# Designing a minibinder against a YhcG N-terminal domain

The site on this YhcG N-terminal domain-containing protein from Cyanophyceae poses a mixed chemical problem. A helix presents alanine, valine and leucine side chains between charged residues, and the neighbouring loops offer backbone hydrogen-bonding groups. A binder has to cover the nonpolar surface while accommodating its polar borders.

The starting design is a helical minibinder of 69 residues. Every complex described here is a model, and every binding outcome is a prediction drawn from it.

Target sequence: MSDLFNLKDYETFLTDLKVRIRSAQVRAALAVNRELVLLYWQIGRDILTRQQQQGWGAKVIQTLSKDLKQEFPEMKGFSRSNLLYMRAFAQAFPDEAIVQATLGQITWYHNIALLDKLKSNEERLWYARQTVEHGWSRNVLVYQVESDLYRRMGGAITNFDRALPPPQSDLANQLLKDPYHLDFLDG

Starting binder sequence: GDEDSEELFIELLEVSGPLFMKLTGMSPEEIKEFVRENPEEAQAFVDAVLNSKDPKVRELYRKVLASAQ

Folding the sequences together gives this model.
Amino acid sequence: MSDLFNLKDYETFLTDLKVRIRSAQVRAALAVNRELVLLYWQIGRDILTRQQQQGWGAKVIQTLSKDLKQEFPEMKGFSRSNLLYMRAFAQAFPDEAIVQATLGQITWYHNIALLDKLKSNEERLWYARQTVEHGWSRNVLVYQVESDLYRRMGGAITNFDRALPPPQSDLANQLLKDPYHLDFLDG
Amino acid sequence: GDEDSEELFIELLEVSGPLFMKLTGMSPEEIKEFVRENPEEAQAFVDAVLNSKDPKVRELYRKVLASAQ
């Protein structure tokens, strides 16, 4: 009886603890992500410099991919396609400070989507800042980009914003991961 | 929400727990070196945490970024 558990106090403690642990996990993941994006950027800089100085072409990049996979067999990040993205990334963003600040706060897959879907760096950086401000997943970023492209192509207002919520429509266009999360923006 | 939050929390802890514990206490320079030597492990950790589709994780991501300003 003297050891009666106060369920409300425990639930408050547990809720606070869970938030603190998740926040710490997010902070650690952001620190790791920035270093990972910078690593890929540096690899892209090295490829770009060698292409300009030593005439590296697509065959050399394919050979590099093969050799890196042999040295690091568990790594999927060294495909030819990904090495070309690293080069394109470094070519698009030669200023390391921009990468450390904005582009390093979003994942590599967000950055790939920006490179794929947009032609101008002004738009790429604008969407990167929107992603940071709103905490967009990659799929939501892609939806936002494609919705704006839709308007520019036709000059007409599409029914996209009126017919379906953006996250639901975006996930339907990319990959269906979880229908319950598509229907839930949780608030 | 609390049940969905608990499932996500347990999932994040299970996926990222061992590496998260290793990263605890690392300096920025140690994290940089870890990423250079273990980029696949680093990428898996980032994917598990930052590419979550859970709106609660998205909101924590936004809040953490805002507090870094």
């Amino acid at each position: 009886m003297s050891d009666l558990f106060n369920l409300k106090d425990y639930e408050t403690f547990l809720t606070d603890l869970k938030v603190r642990i998740r926040s710490a996990q997010v902070r650690a993941a952001l620190a790791v992500n920035r270093e990972l994006v910078l690593l890929y950027w540096q690899i892209g800089r090295d490829i770009l410099t060698r292409q300009q100085q030593q005439g590296w072409g697509a065959k050399v990049i394919q050979t590099l991919s093969k050799d890196l996979k042999q040295e690091f067999p568990e790594m999927k990040g060294f495909s030819r396609s990904n090495l070309l993205y690293m080069r394109a990334f470094a070519q698009a963003f030669p200023d390391e400070a921009i990468v450390q600040a904005t582009l390093g706060q979003i994942t590599w897959y967000h950055n790939i989507a920006l490179l794929d879907k947009l032609k101008s760096n002004e738009e790429r950086l604008w969407y990167a800042r929107q992603t940071v401000e709103h905490g967009w997943s990659r799929n939501v970023l892609v939806y936002q980009v494609e919705s704006d492209l839709y308007r520019r192509m036709g000059g007409a207002i599409t029914n996209f914003d009126r017919a379906l919520p953006p996250p639901q429509s975006d996930l339907a266009n990319q990959l269906l991961k979880d229908p319950y999360h598509l229907d839930f923006l949780d608030g | 929400g609390d049940e969905d939050s608990e499932e996500l929390f347990i999932e994040l802890l299970e996926v990222s727990g061992p590496l998260f514990m290793k990263l605890t206490g690392m300096s920025p320079e140690e994290i940089k070196e870890f990423v250079r030597e273990n980029p696949e492990e680093a990428q898996a950790f980032v994917d598990a945490v930052l590419n979550s589709k859970d709106p609660k994780v998205r909101e924590l991501y936004r809040k953490v970024l805002a507090s870094a300003q």

Each candidate is made from the current lead and compared with it. Residues belong to the binder unless marked as the target's.

## Target R22 and the A31–V32 patch

The first candidate carries K56E, in binder helix 5, and predicted binding is stronger. K56 only grazes target R22, whereas E56 forms a salt bridge with it. Replacing a like charge with an opposite one plausibly explains the gain. This candidate becomes the current lead.

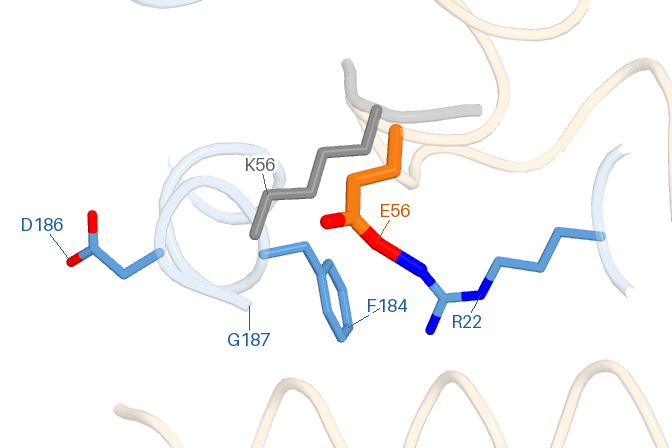
K56E with target R22, F184, D186 and G187, showing the old side chain in gray, the new one in orange and target residues in blue. Dashes in these pictures mark polar contacts in a single prediction; only those that persist from model to model count as bonds in the text.

With I31P, in helix 3, the modelled interface deteriorates sharply. I31 rests against target A31 and V32, but the variant cannot be placed on the target with confidence. Proline lacks a backbone NH and probably disrupts the helix, besides removing part of the nonpolar contact.

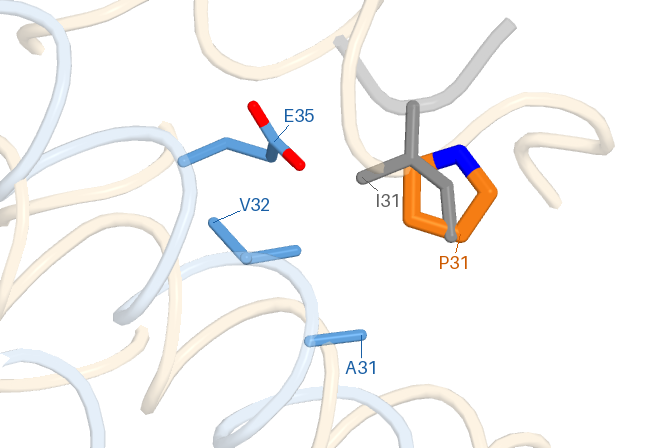
I31P overlaid on the current lead's pose, with target A31, V32 and E35.

## Binder helices 4 and 5

Pairing D2I with V46I makes predicted binding weaker. Position 2, in helix 1, has no consistent target contact either way. In helix 4, I46 keeps valine's contacts with target V32 and N33 and adds target L36, while nearby Q43 loses its hydrogen bond to target Y40. The extra methyl group may crowd the interface, although the two substitutions cannot be judged separately.

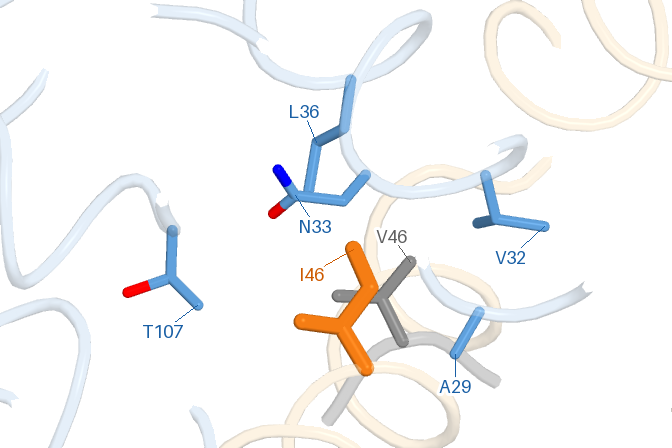
V46I with target A29, V32, N33, L36 and T107.

The next candidate combines D47V and P55Y, and the modelled interface deteriorates. V47, in helix 4, lies against target Y109, which aspartate only brushed. Position 55, in helix 5, remains without a lasting contact. S5 and L8 gain contact with target F13, but the Q43 hydrogen bond and E56 salt bridge disappear. The new nonpolar contacts apparently fail to compensate.

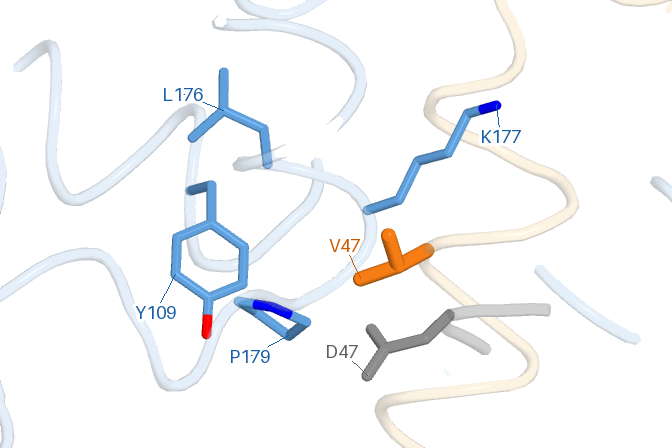
D47V with target Y109, L176, K177 and P179.

D2M together with Y61R gives weaker predicted binding. Position 2 again stays clear of the target. Y61, in helix 5, contacts target L30 and G135 and hydrogen-bonds to the backbone of target Q105. Arginine keeps the packing and reaches target V26, but bonds to the backbone of target G135 and W136 instead. A42 also meets target L36. An aromatic ring may suit this partly nonpolar spot better than a flexible cation, though D2M could contribute.

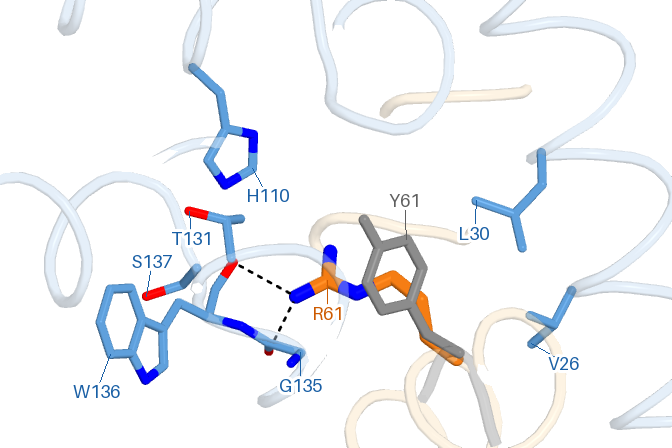
Y61R with target V26, L30, H110, T131, G135, W136 and S137.

## The target helix from A29 to E35

K32R, in helix 3, leaves predicted binding essentially unchanged. Both long, basic side chains lie against target E35. The Q43 hydrogen bond to target Y40 is lost here too, so its loss alone is unlikely to explain the earlier declines. The K56E design remains the current lead.

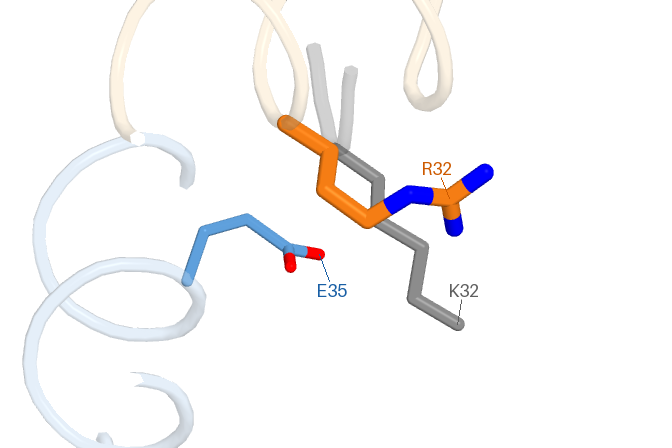
K32R with target E35.

After I31L, the modelled interface is about as good as before. Leucine keeps the contact with target A31 and trades target V32 for target E35, and the Q43 bond again drops out. The position seems to accept either aliphatic shape, consistent with proline's problem lying in the backbone. The substitution is not kept.

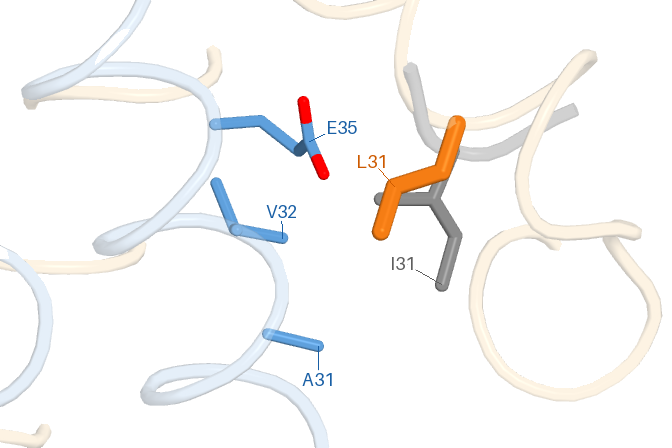
I31L with target A31, V32 and E35.

When V46I is combined with L50P, predicted binding is far weaker. No reliable bound arrangement emerges. In the current lead, V46 touches target V32 and N33, and L50 sits among target A29, L30, N33 and T107. Because the earlier V46I candidate still docked, the likelier cause is proline distorting helix 4 and emptying this central position.

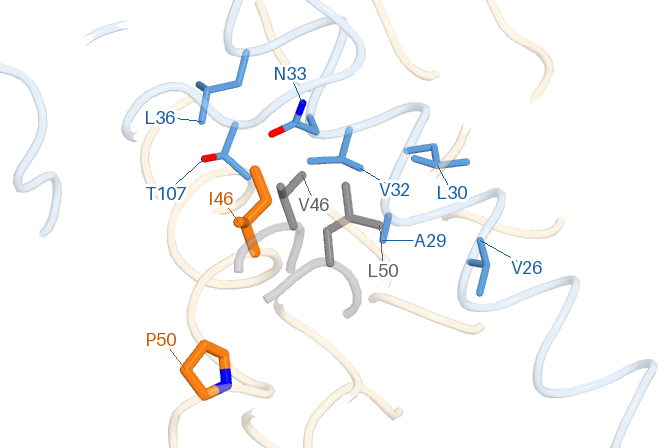
V46I and L50P with target V26, A29, L30, V32, N33, L36 and T107.

## The target helix from R22 to V32

P55F on its own causes the modelled interface to deteriorate. Neither side chain holds a target contact, yet the E56 salt bridge is lost while R62 gains contact with target G135. The bridge also vanished in the P55Y candidate, suggesting that P55 helps set the local shape of helix 5.

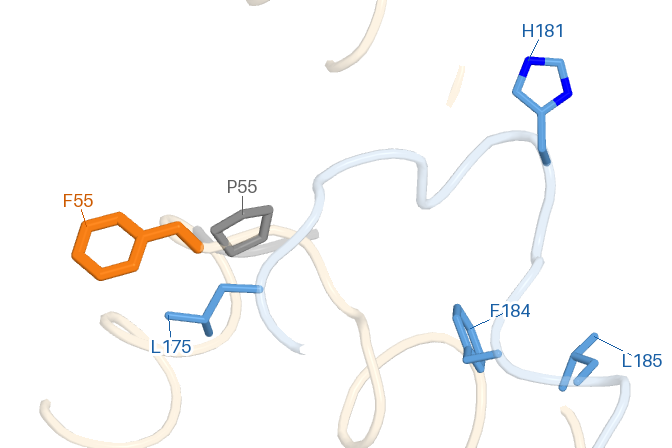
P55F with target L175, H181, F184 and L185.

With L13A and L60I, predicted binding holds roughly level. Alanine gives up a marginal touch between helix 1 and target Q25. In helix 5, L60 contacts only target R22, whereas I60 also reaches target S23 and V26, and R62 again meets target G135. The broader contact brings no net gain in this pairing, and neither substitution is kept.

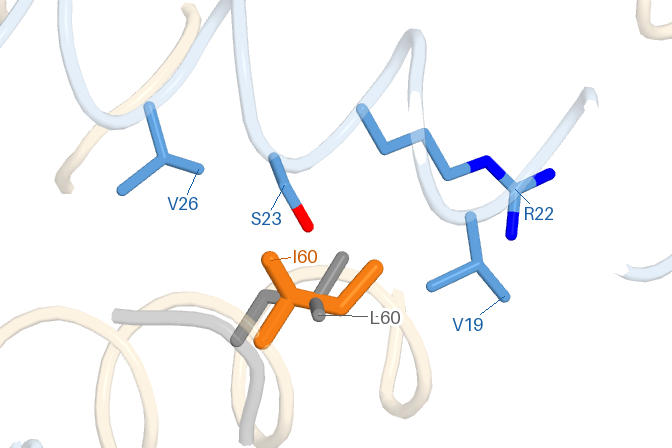
L60I with target V19, R22, S23 and V26.

L8V plus L23V also makes little difference to the modelled interface. Position 8, in helix 1, has no persistent contact before or after. In helix 2, V23 retains leucine's contact with target V32 and adds target A28. A smaller aliphatic residue appears adequate here, but the current lead stands.

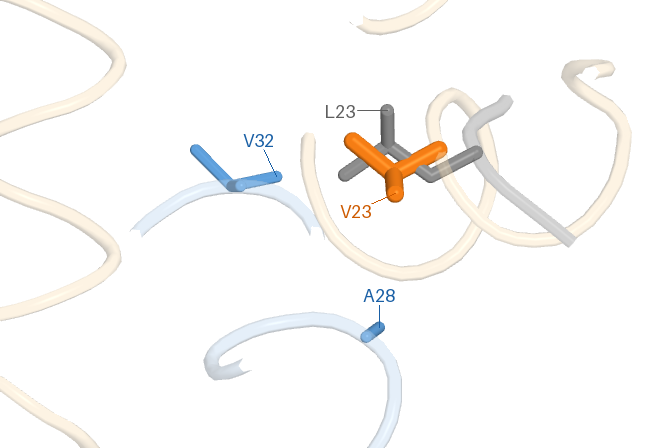
L23V with target A28 and V32.

The candidate with L60T and A68L has stronger predicted binding. T60 extends from target R22 to target S23 and V26. Near the end of helix 5, L68 lightly touches target L30 and Q105, which alanine did not. V57 now contacts target R22, and the E56 salt bridge is lost.

Threonine's small, partly polar side chain may suit this border. However, I60 reached the same residues without a net gain, so those contacts alone do not explain the result, and A68L may matter. Both substitutions join K56E in the new current lead.

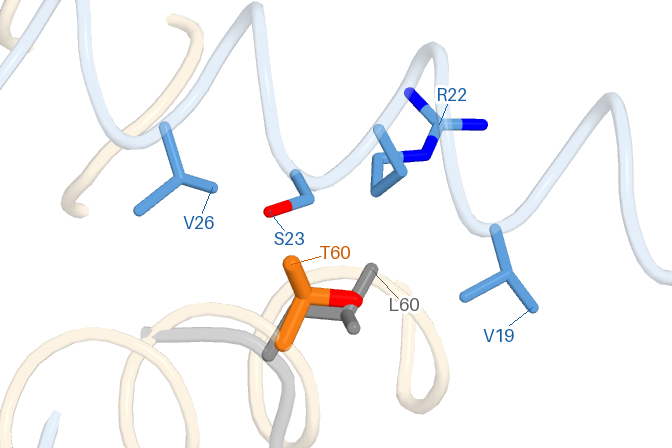
L60T with target V19, R22, S23 and V26.

## Binder helices 1 and 3

Adding E14S and K32R produces no appreciable change in predicted binding. Position 14, in helix 1, has no regular target partner. R32 keeps lysine's contact with target E35 and now forms a salt bridge with it, while E56 touches target R22. Exposed ion pairs compete with water, which may be why this one adds little.

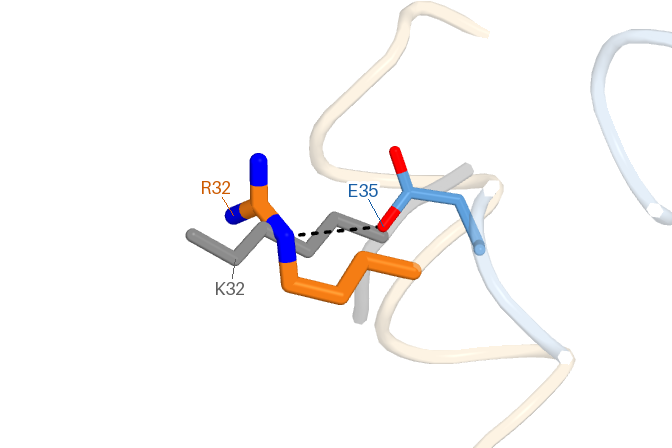
K32R with target E35.

With V35M and R36Q, both in helix 3, the modelled interface deteriorates. V35 fits against target V32, E35 and L36, while methionine leaves target V32 and reaches target L39. Glutamine loses arginine's faint contacts with target L39 and Q42. Elsewhere, E56 touches target R22 and V64 meets target L30. Uncovering target V32 is a plausible cost, but so is removing a positive charge near target E35.

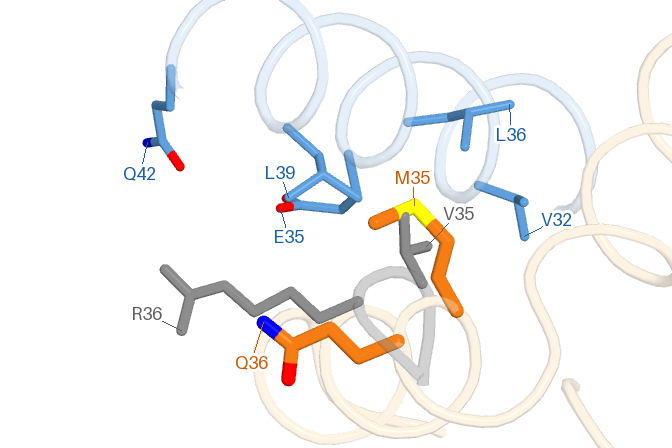
V35M and R36Q with target V32, E35, L36, L39 and Q42.

E11D with K32R leaves predicted binding about where it was. Neither acid at position 11, in helix 1, engages the target. R32 again adds a salt bridge to the existing contact with target E35, with no evident benefit.

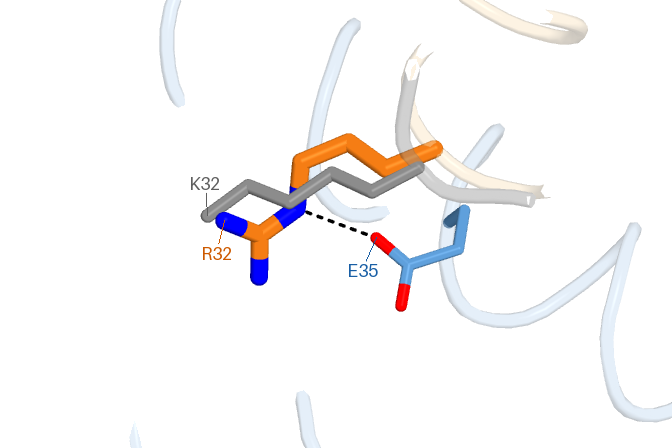
K32R with target E35.

For E14S alone, the modelled interface is effectively unchanged. Neither glutamate nor serine makes a stable target contact, although V64 picks up target L30. This position seems to contribute little, and the substitution is not carried forward.

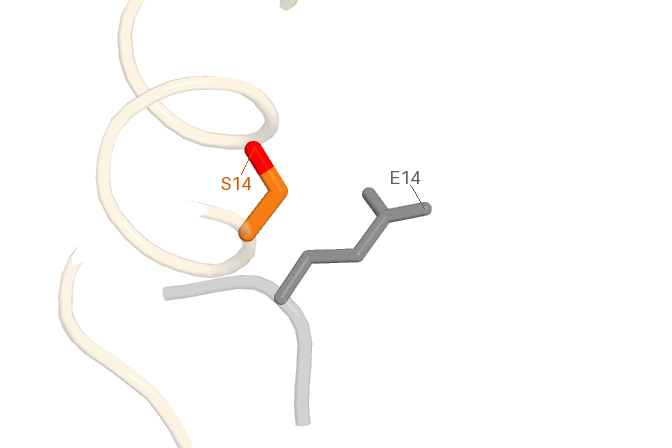
E14S, with no target residue close enough to be drawn.

## What the target wants from a binder

The best design overall carries K56E, L60T and A68L. Its modelled interface is confident, and its predicted binding is much stronger than that of the starting design.

Final binder sequence: GDEDSEELFIELLEVSGPLFMKLTGMSPEEIKEFVRENPEEAQAFVDAVLNSKDPEVRETYRKVLASLQ

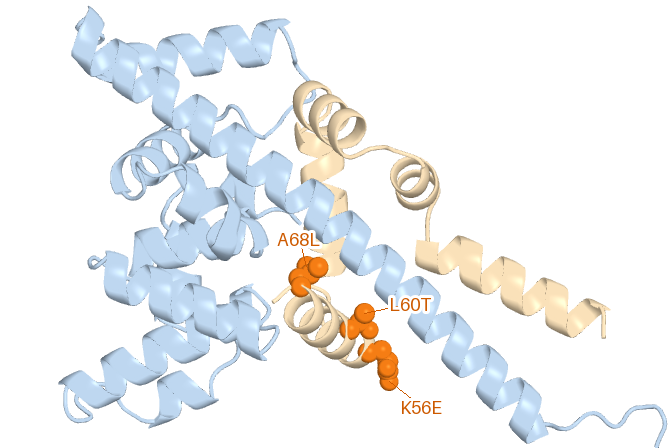
The whole final complex, with the target in pale blue, the binder in pale orange and side chains that differ from the start as orange spheres.

The predictions favor a nonpolar face over the target helix from A24 to L36, supplied by F20, L23, I31, V35, F45, V46, V49, L50, V64 and L65. Several of these were never varied, so their importance is inferred from contacts. Similar aliphatic residues are tolerated at 23 and 31, while valine looks the safer choice at 35 and 46.

At the loops, the models favor keeping Y61, which combines packing with a hydrogen bond to the backbone of target Q105. N51 and R58 add bonds to target T107 and the backbone of target R138 and G135. Near target R22, the preference is for glutamate over lysine at 56, even though the salt bridge does not persist, and for threonine at 60 accompanied by leucine at 68. Lysine and arginine serve equally beside target E35.

The predictions argue against proline within the contacting stretches of helices 3 and 4, and against aromatic replacements for P55. Changes to the noncontacting positions of helix 1 show no predicted benefit, and an added contact or salt bridge does not by itself signal a better design.